Side-chain changes in a minibinder against CsoR

The binder covers a mostly helical surface of the bacterial copper-sensing transcriptional repressor CsoR. Leucines, valines, a methionine and a tyrosine form a nonpolar strip there, bordered by charged side chains and a polar C-terminal tail. Every structure and every effect on binding described here is a computational prediction, not a measurement.

Target sequence: MKRNGKQQAVRRLRIAKGQIEGLERMVRQDQYCIDILRQSLAVKEALSSFERVILQHHLDTHVAEQMRKGEKAKSVKELLEIYRLSNK

Starting binder, 90 residues: MERLRRRGRRMRRGIESVEEFLFQFGQFIIDTMDALSETEDSGLPEEEKERRRRMLRRLRDKFLEELESSPPEEQREVLRRQGELVLEVR

Predicted starting complex, target first:
Amino acid sequence: MKRNGKQQAVRRLRIAKGQIEGLERMVRQDQYCIDILRQSLAVKEALSSFERVILQHHLDTHVAEQMRKGEKAKSVKELLEIYRLSNK
Amino acid sequence: MERLRRRGRRMRRGIESVEEFLFQFGQFIIDTMDALSETEDSGLPEEEKERRRRMLRRLRDKFLEELESSPPEEQREVLRRQGELVLEVR
């Protein structure tokens, strides 16, 4: 992963980490469950943003390598798996 | 949604190589994820957000099902047809 792409991915992951720490505090403080759920959904969105960065990097750098190695079926299977998991 | 529609137009045009297929398929995944995120961040009424969520998830699920059941030689055509379907969604 290029240095700038790596920094972007780590930054997005750090945002999610901070949000999870806040979520833990909310639970410990017995905050209203709906507020906790809203924060939990924000964590999911932060991770979705991170996932898009990683997948873009995979397309930009690894797909060509997999084609050179004759790994077409593996590449398709991997993308299908990610697509399936993005459904939850 | 503009990125997803632009992707649909590219996919509809047809894909002749396996490398291009993988790239367009991966980009379609990314653009669909982006459209779902954009819907959540929009100022749309909640009823409209829910309609768009259902539409995007159904589009995704149908495509996944069709690709998984298709032999490799038909997968590029499945992606082309997905491009047509994306453009039919309002």

The binder's second helix lays L22, F23, F25, I29 and I30 along the strip, while its third helix covers target L80, Y83 and R84. Mutations are always in the binder. Each variant is made from and compared with the working design, the best so far, and only predicted improvements are carried forward.

1. The L64H variant is predicted to bind less avidly than the starting design. Binder L64, on the third helix, rests against target L80, Y83 and R84. Histidine is more polar and probably suits that patch poorly, but the variant cannot be placed reliably on the target, so its contacts are unknown.

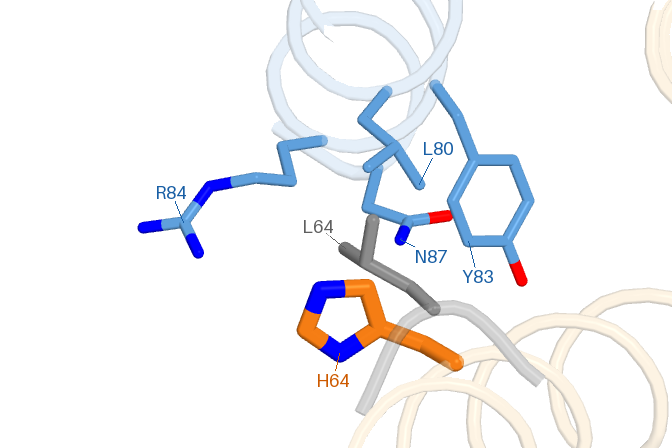
L64H beside target L80, Y83 and R84, with the old side chain gray, the new one orange and target residues blue. Each close-up shows one of several predicted models, with close polar atoms joined by dashes; a bond that most other predictions lack is treated as absent in the text.

2. With V18D, the binder is predicted to hold the target more firmly. Aspartate keeps the valine's contacts with target M67 and K72 and adds a salt bridge to the lysine, a plausible source of the gain. Binder Q75 also picks up a hydrogen bond to that lysine, and binder E19 and F21 reach target A64 and V76, respectively. V18D enters the working design.

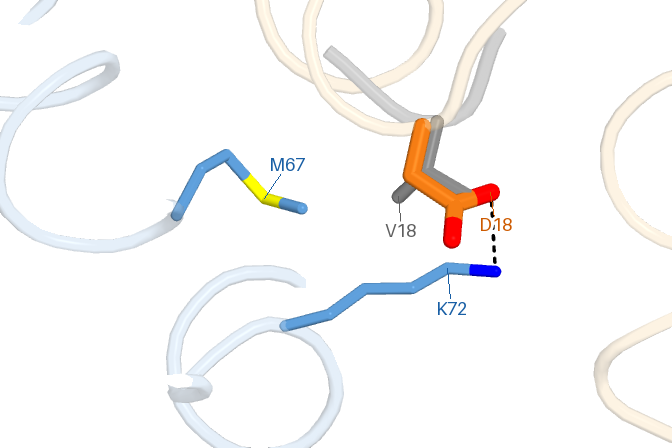
V18D with target M67 and K72.

3. Under F25P/I30N, predicted binding is far worse. Binder F25 covers target L79 and L80, and binder I30 meets target L55 and Q56. No dependable model of the new complex emerges. Proline probably disrupts the second helix, and asparagine puts an amide against a leucine, but their effects cannot be separated.

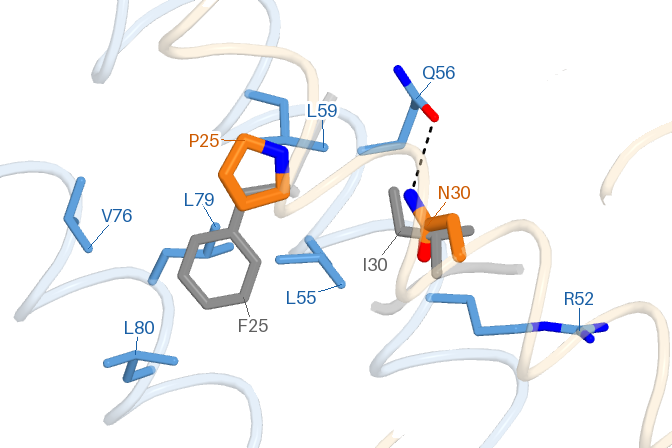
F25P and I30N with target L55, Q56, L79 and L80.

4. The F25L/F63L variant, as modelled, binds better. Both leucines keep the partners of the rings they replace: target L79 and L80 for position 25, and target Y83 for position 63. Binder F21 now also touches target K72. Smaller side chains may let the helices settle more comfortably, and both join the working design.

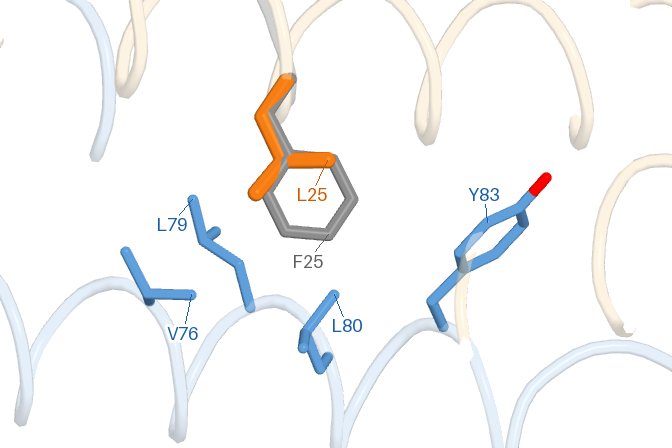
F25L among target V76, L79, L80 and Y83.

5. I29L/R60V is expected to bind less avidly than the working design. Leucine at 29 keeps target L79 and Y83 but loses target L55. Valine at 60 still touches the tyrosine, yet cannot make the arginine's hydrogen bond to the backbone of target R84. Either loss could account for the decline.

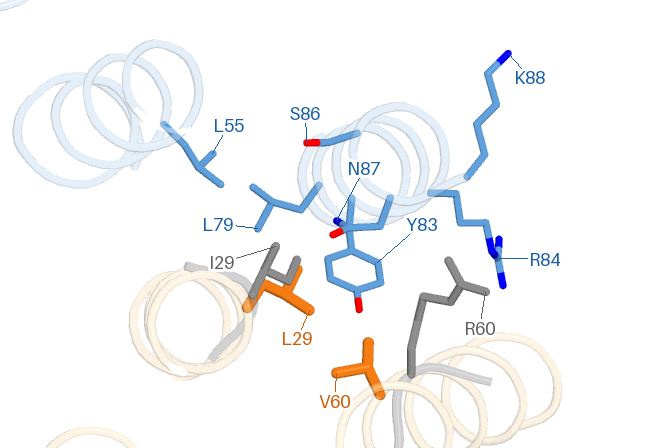
I29L and R60V with target L55, L79, Y83 and R84.

6. With E19D/I29L, the computed hold on the target is far weaker. The shorter acid at 19 keeps target M67 but no longer reaches A64, while leucine at 29 trades target L79 for I82. Binder F23 and L25 lose target L59 and L80, respectively. I29L appears in this setback and the previous one, which hints that isoleucine's shape matters, though neither isolates it.

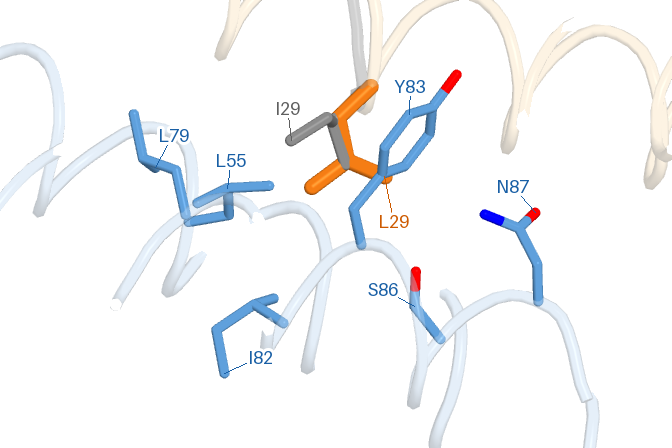
I29L with target L55, L79, I82 and Y83.

7. Under E19Q/L22H, binding is expected to be far worse. Binder L22 nestles among target V63, M67, S75 and V76, whereas histidine meets target S75 and L79. Glutamine at 19 only grazes the surface, where glutamate lay against target A64 and M67. The likely cost is loosened packing around that methionine.

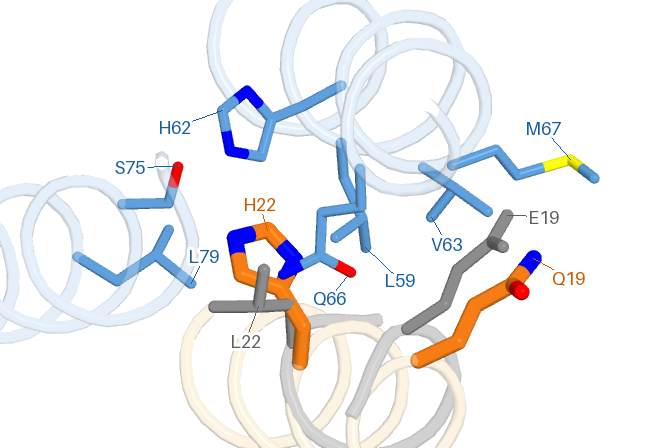
E19Q and L22H with target V63, M67, S75 and L79.

8. For T32S/L36Y, the prediction is better binding. Serine at 32 stays against target Y83 and adds a hydrogen bond to it, while tyrosine at 36 takes over the leucine's contact with target N87. The new bond, the broader ring against the tail, or both may help. The working design takes both mutations.

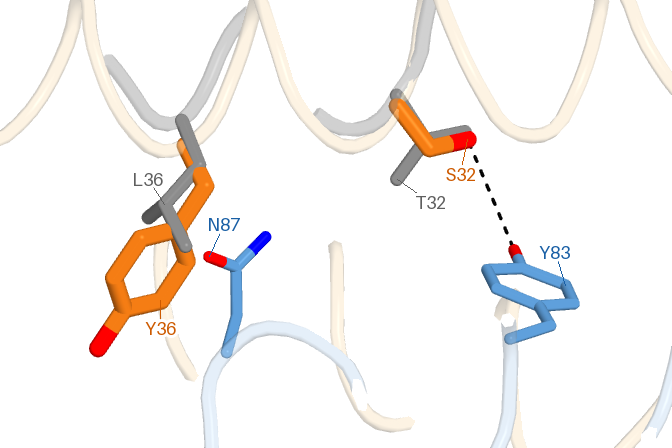
T32S and L36Y with target Y83 and N87.

9. The D41M variant is predicted to bind about as well as the working design. Binder D41 sits close to the like charge of target E45, and methionine replaces that arrangement with a packing contact. Relieving the repulsion seems worth little by itself, and the working design is unchanged.

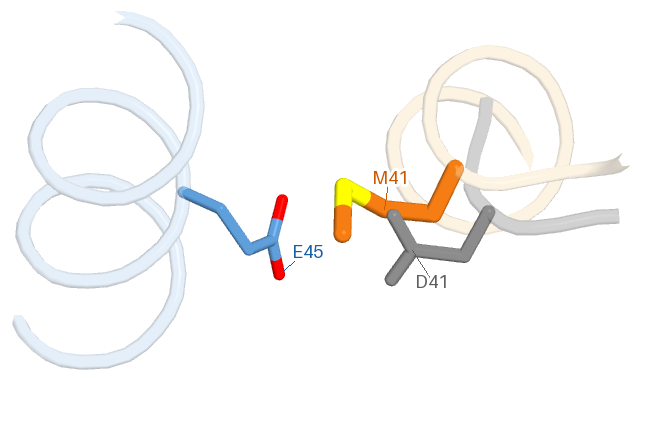
D41M next to target E45.

10. With L22V/D34A/D41M, the modelled binder holds the target more firmly. Valine at 22 retains target V63 and M67 while giving up S75 and V76. Alanine at 34 exchanges a salt bridge with target R52 for simple packing, methionine again meets target E45, and binder I30 gains target L59. Since D41M alone is neutral, the other mutations or the combination presumably matter, though the contacts offer no clear reason. All three are carried forward.

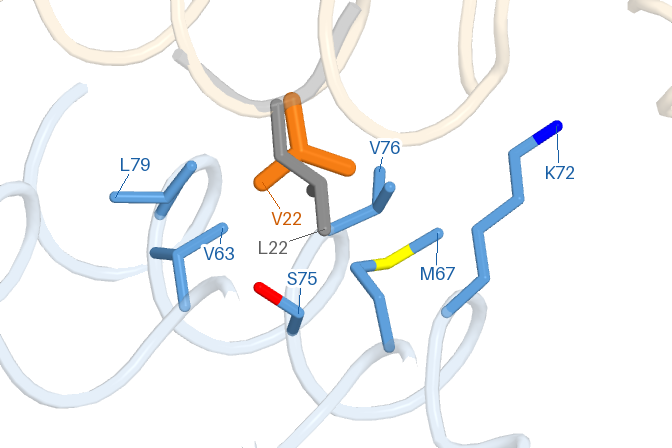
L22V with target V63, M67, S75 and V76.

11. Under E19G/V22S/L64D, computed binding is far worse. Glycine at 19 scarcely reaches target M67, and serine at 22 loses target V63. Aspartate at 64 forms a salt bridge with target R84 but abandons L80 and Y83. The charge pair apparently cannot repay so much lost packing, and glycine may also weaken the helix.

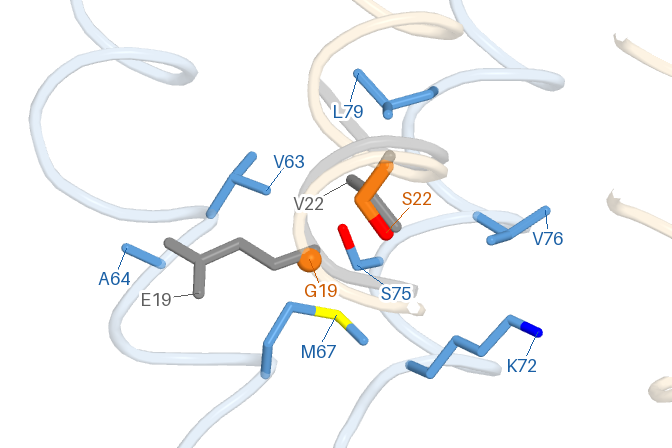
E19G and V22S with target V63, A64 and M67.

12. Q27V/I29W/E40Y comes out as a worse binder in the prediction. Tryptophan at 29 spreads over target L55, L79, I82, Y83 and S86 and hydrogen bonds to the backbone of target K88. Tyrosine at 40 lies on target L41 and E45, where glutamate made little contact. Valine at 27, however, gives up the hydrogen bond to target Q56 and most contact with L59. That loss, or crowding by the rings, may outweigh the added surface.

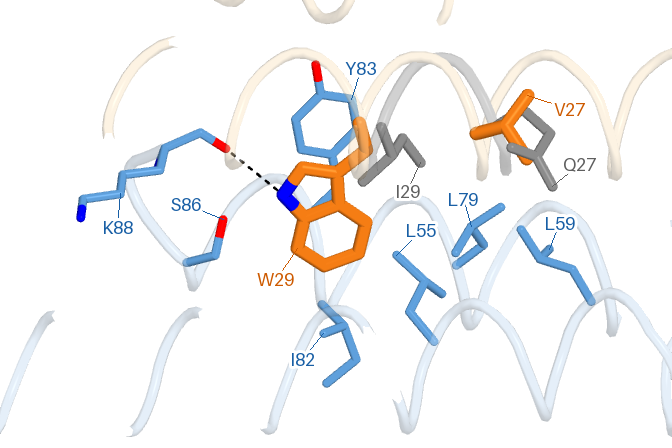
Q27V and I29W with target L55, L59, I82, Y83 and K88.

13. The L25Y/M33Q variant is expected to bind far less avidly. Tyrosine at 25 keeps target L79 and L80 and adds Y83, while glutamine at 33 keeps target R52 but loses S86. These modest changes do not explain so large a drop. One possibility is the cost of burying polar groups where nonpolar ones sat.

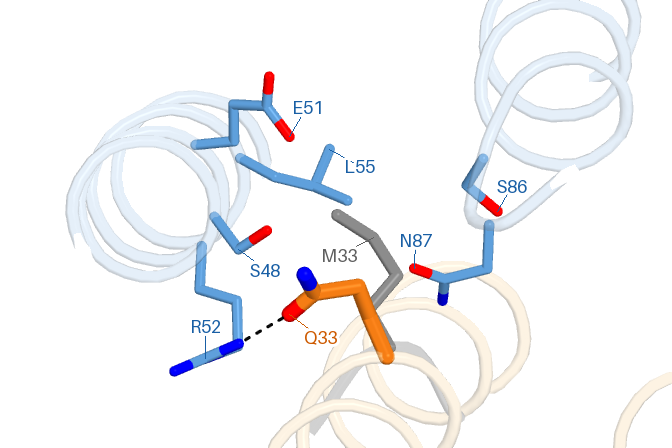
M33Q with target R52, L55 and S86.

14. With F21M, the binder is expected to hold the target about as firmly as before. Phenylalanine touches target K72 and V76, whereas methionine keeps only the lysine, which gains a hydrogen bond to the backbone of binder P72. The ring seems dispensable, but the working design retains it.

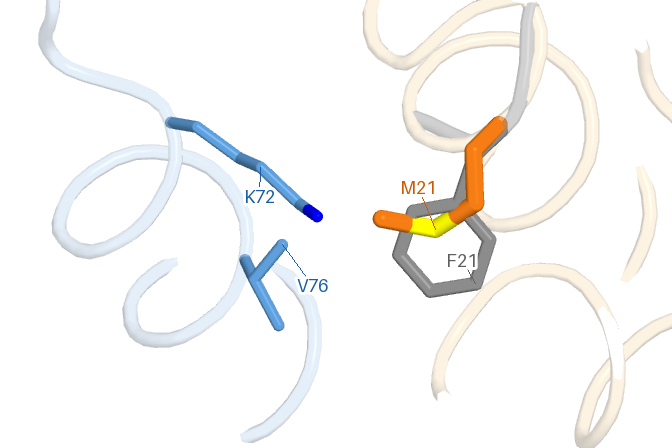
F21M with target K72 and V76.

15. Under R57E, predicted binding is essentially unaffected. Binder R57 only brushes target N87, and glutamate makes no lasting contact. This peripheral position seems to tolerate charge reversal, even though binder R60 loses its hydrogen bond to the backbone of target R84. The mutation is not kept.

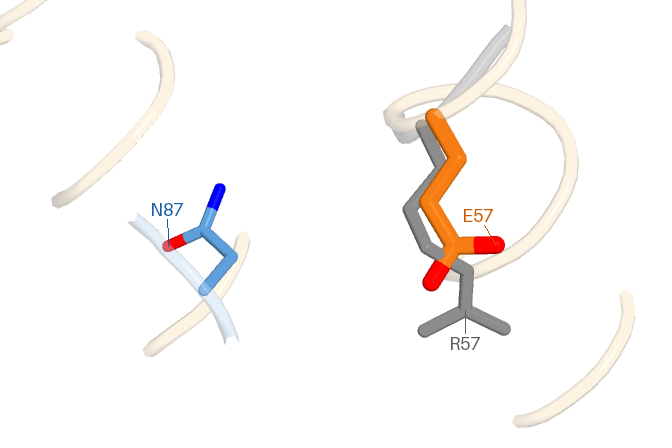
R57E near target N87.

16. The F23A/Y36Q variant, as modelled, binds far worse. Binder F23 covers target L59, while binder Y36 lies along target N87 and K88 and hydrogen bonds to the latter's backbone. Neither replacement keeps a steady contact. The binder shifts, and its Q27 and I30 also leave target L59, suggesting that one or both rings help to seat the helix.

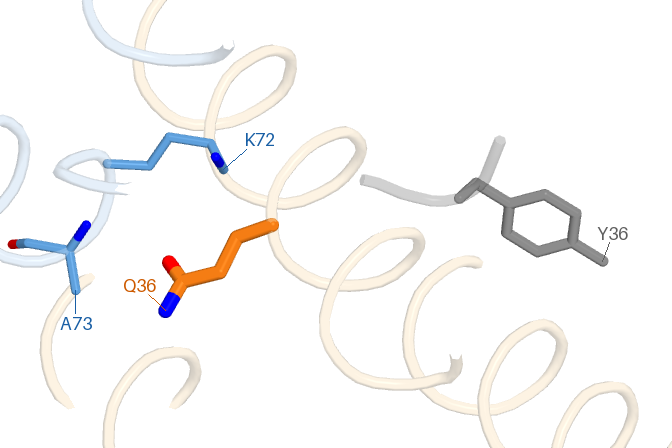
Y36Q with target K72 and A73, the old binder superimposed on the new pose.

17. I29Q/R60V is predicted to bind far less avidly than the working design. Glutamine at 29 loses target L79, although it reaches L55 and I82 and makes a backbone hydrogen bond with target Y83. Valine at 60 forfeits the arginine's bonds to the backbone of target R84 and S86, and the binder shifts. An amide in the nonpolar strip and a released tail could both contribute.

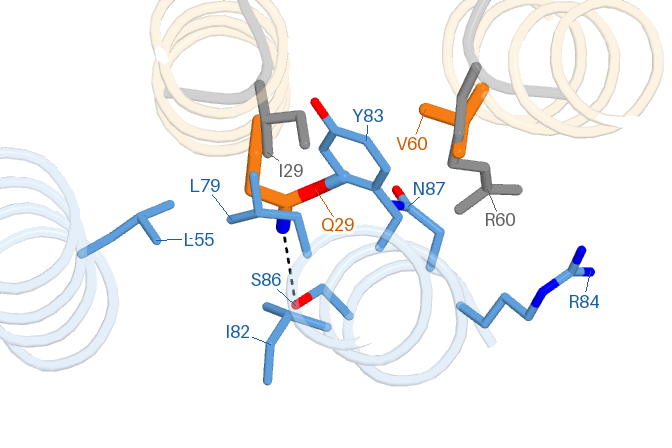
I29Q and R60V with target L55, L79, Y83, R84 and S86.

18. With Y36Q/R60V, the predicted hold is far weaker. Glutamine at 36 hydrogen bonds to target N87, and valine at 60 touches target L80 and Y83. Gone, though, are the tyrosine's packing along the tail and the old side chains' bonds to the backbone of target R84, S86 and K88. The new contacts appear to be poor substitutes.

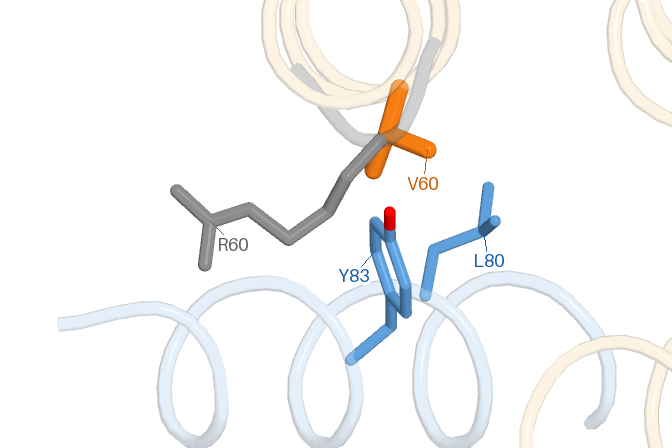
R60V with target L80 and Y83, the old binder superimposed on the new pose.

19. Under Y36F, computed binding is about the same. Phenylalanine stays on target N87 but loses both packing and the hydrogen bond at target K88, while binder R57 gains bonds to the backbone of both residues. The hydroxyl thus seems unnecessary, perhaps because the arginine compensates. The working design keeps Y36.

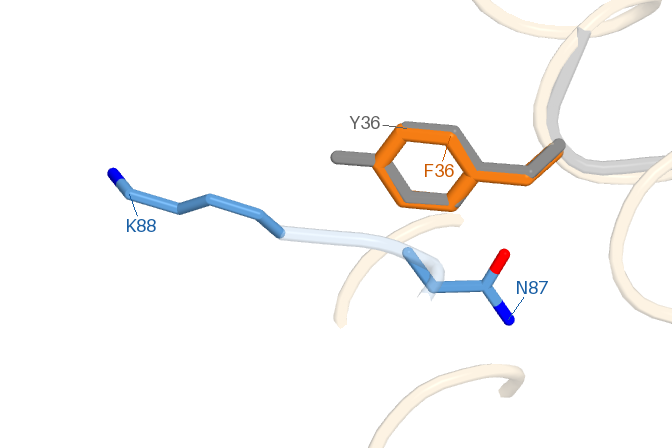
Y36F with target N87 and K88.

The best design overall is variant 10, which carries V18D/L22V/F25L/T32S/D34A/L36Y/D41M/F63L and is predicted to bind far better than the start, with a confidently modelled interface.

Final sequence: MERLRRRGRRMRRGIESDEEFVFQLGQFIIDSMAAYSETEMSGLPEEEKERRRRMLRRLRDKLLEELESSPPEEQREVLRRQGELVLEVR

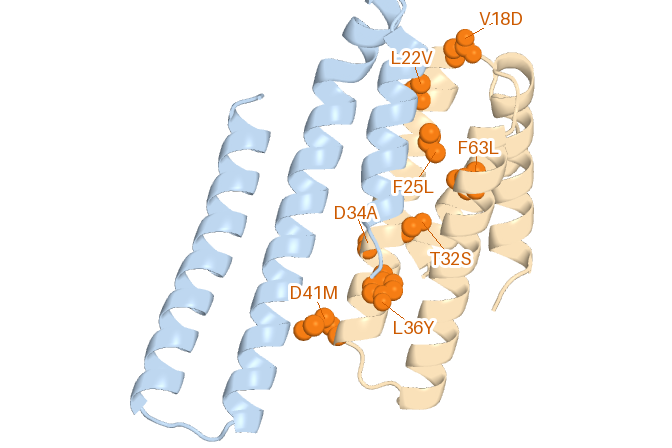
The whole final complex, with the target pale blue, the binder pale orange and side chains that differ from the start as orange spheres.

The predictions favor a binder that matches CsoR's nonpolar strip with nonpolar side chains, mostly of moderate size. On the binder's second helix, that means V22 against target V63 and M67, L25 and I29 over target L79, L80 and Y83, and F23 and I30 around target L59, with binder M33 beside target R52. On the third helix, L63 and L64 close around target Y83. Many of these preferences are inferred from mutations made together.

At the edges, the predictions favor an acid at binder position 18 facing target K72, the one gain traced to a single mutation. They also lean toward binder Q27 bonding to target Q56, a serine at 32 by target Y83, an aromatic ring at 36 along the tail, and an arginine at 60 reaching the target backbone. Binder positions 21, 41 and 57 tolerate the substitutions tried. The changes to avoid are those seen in variants with weaker predicted binding: proline or glycine in the second helix, polar side chains at the nonpolar positions, leucine or tryptophan in place of I29, and removal of the rings at 23 and 36.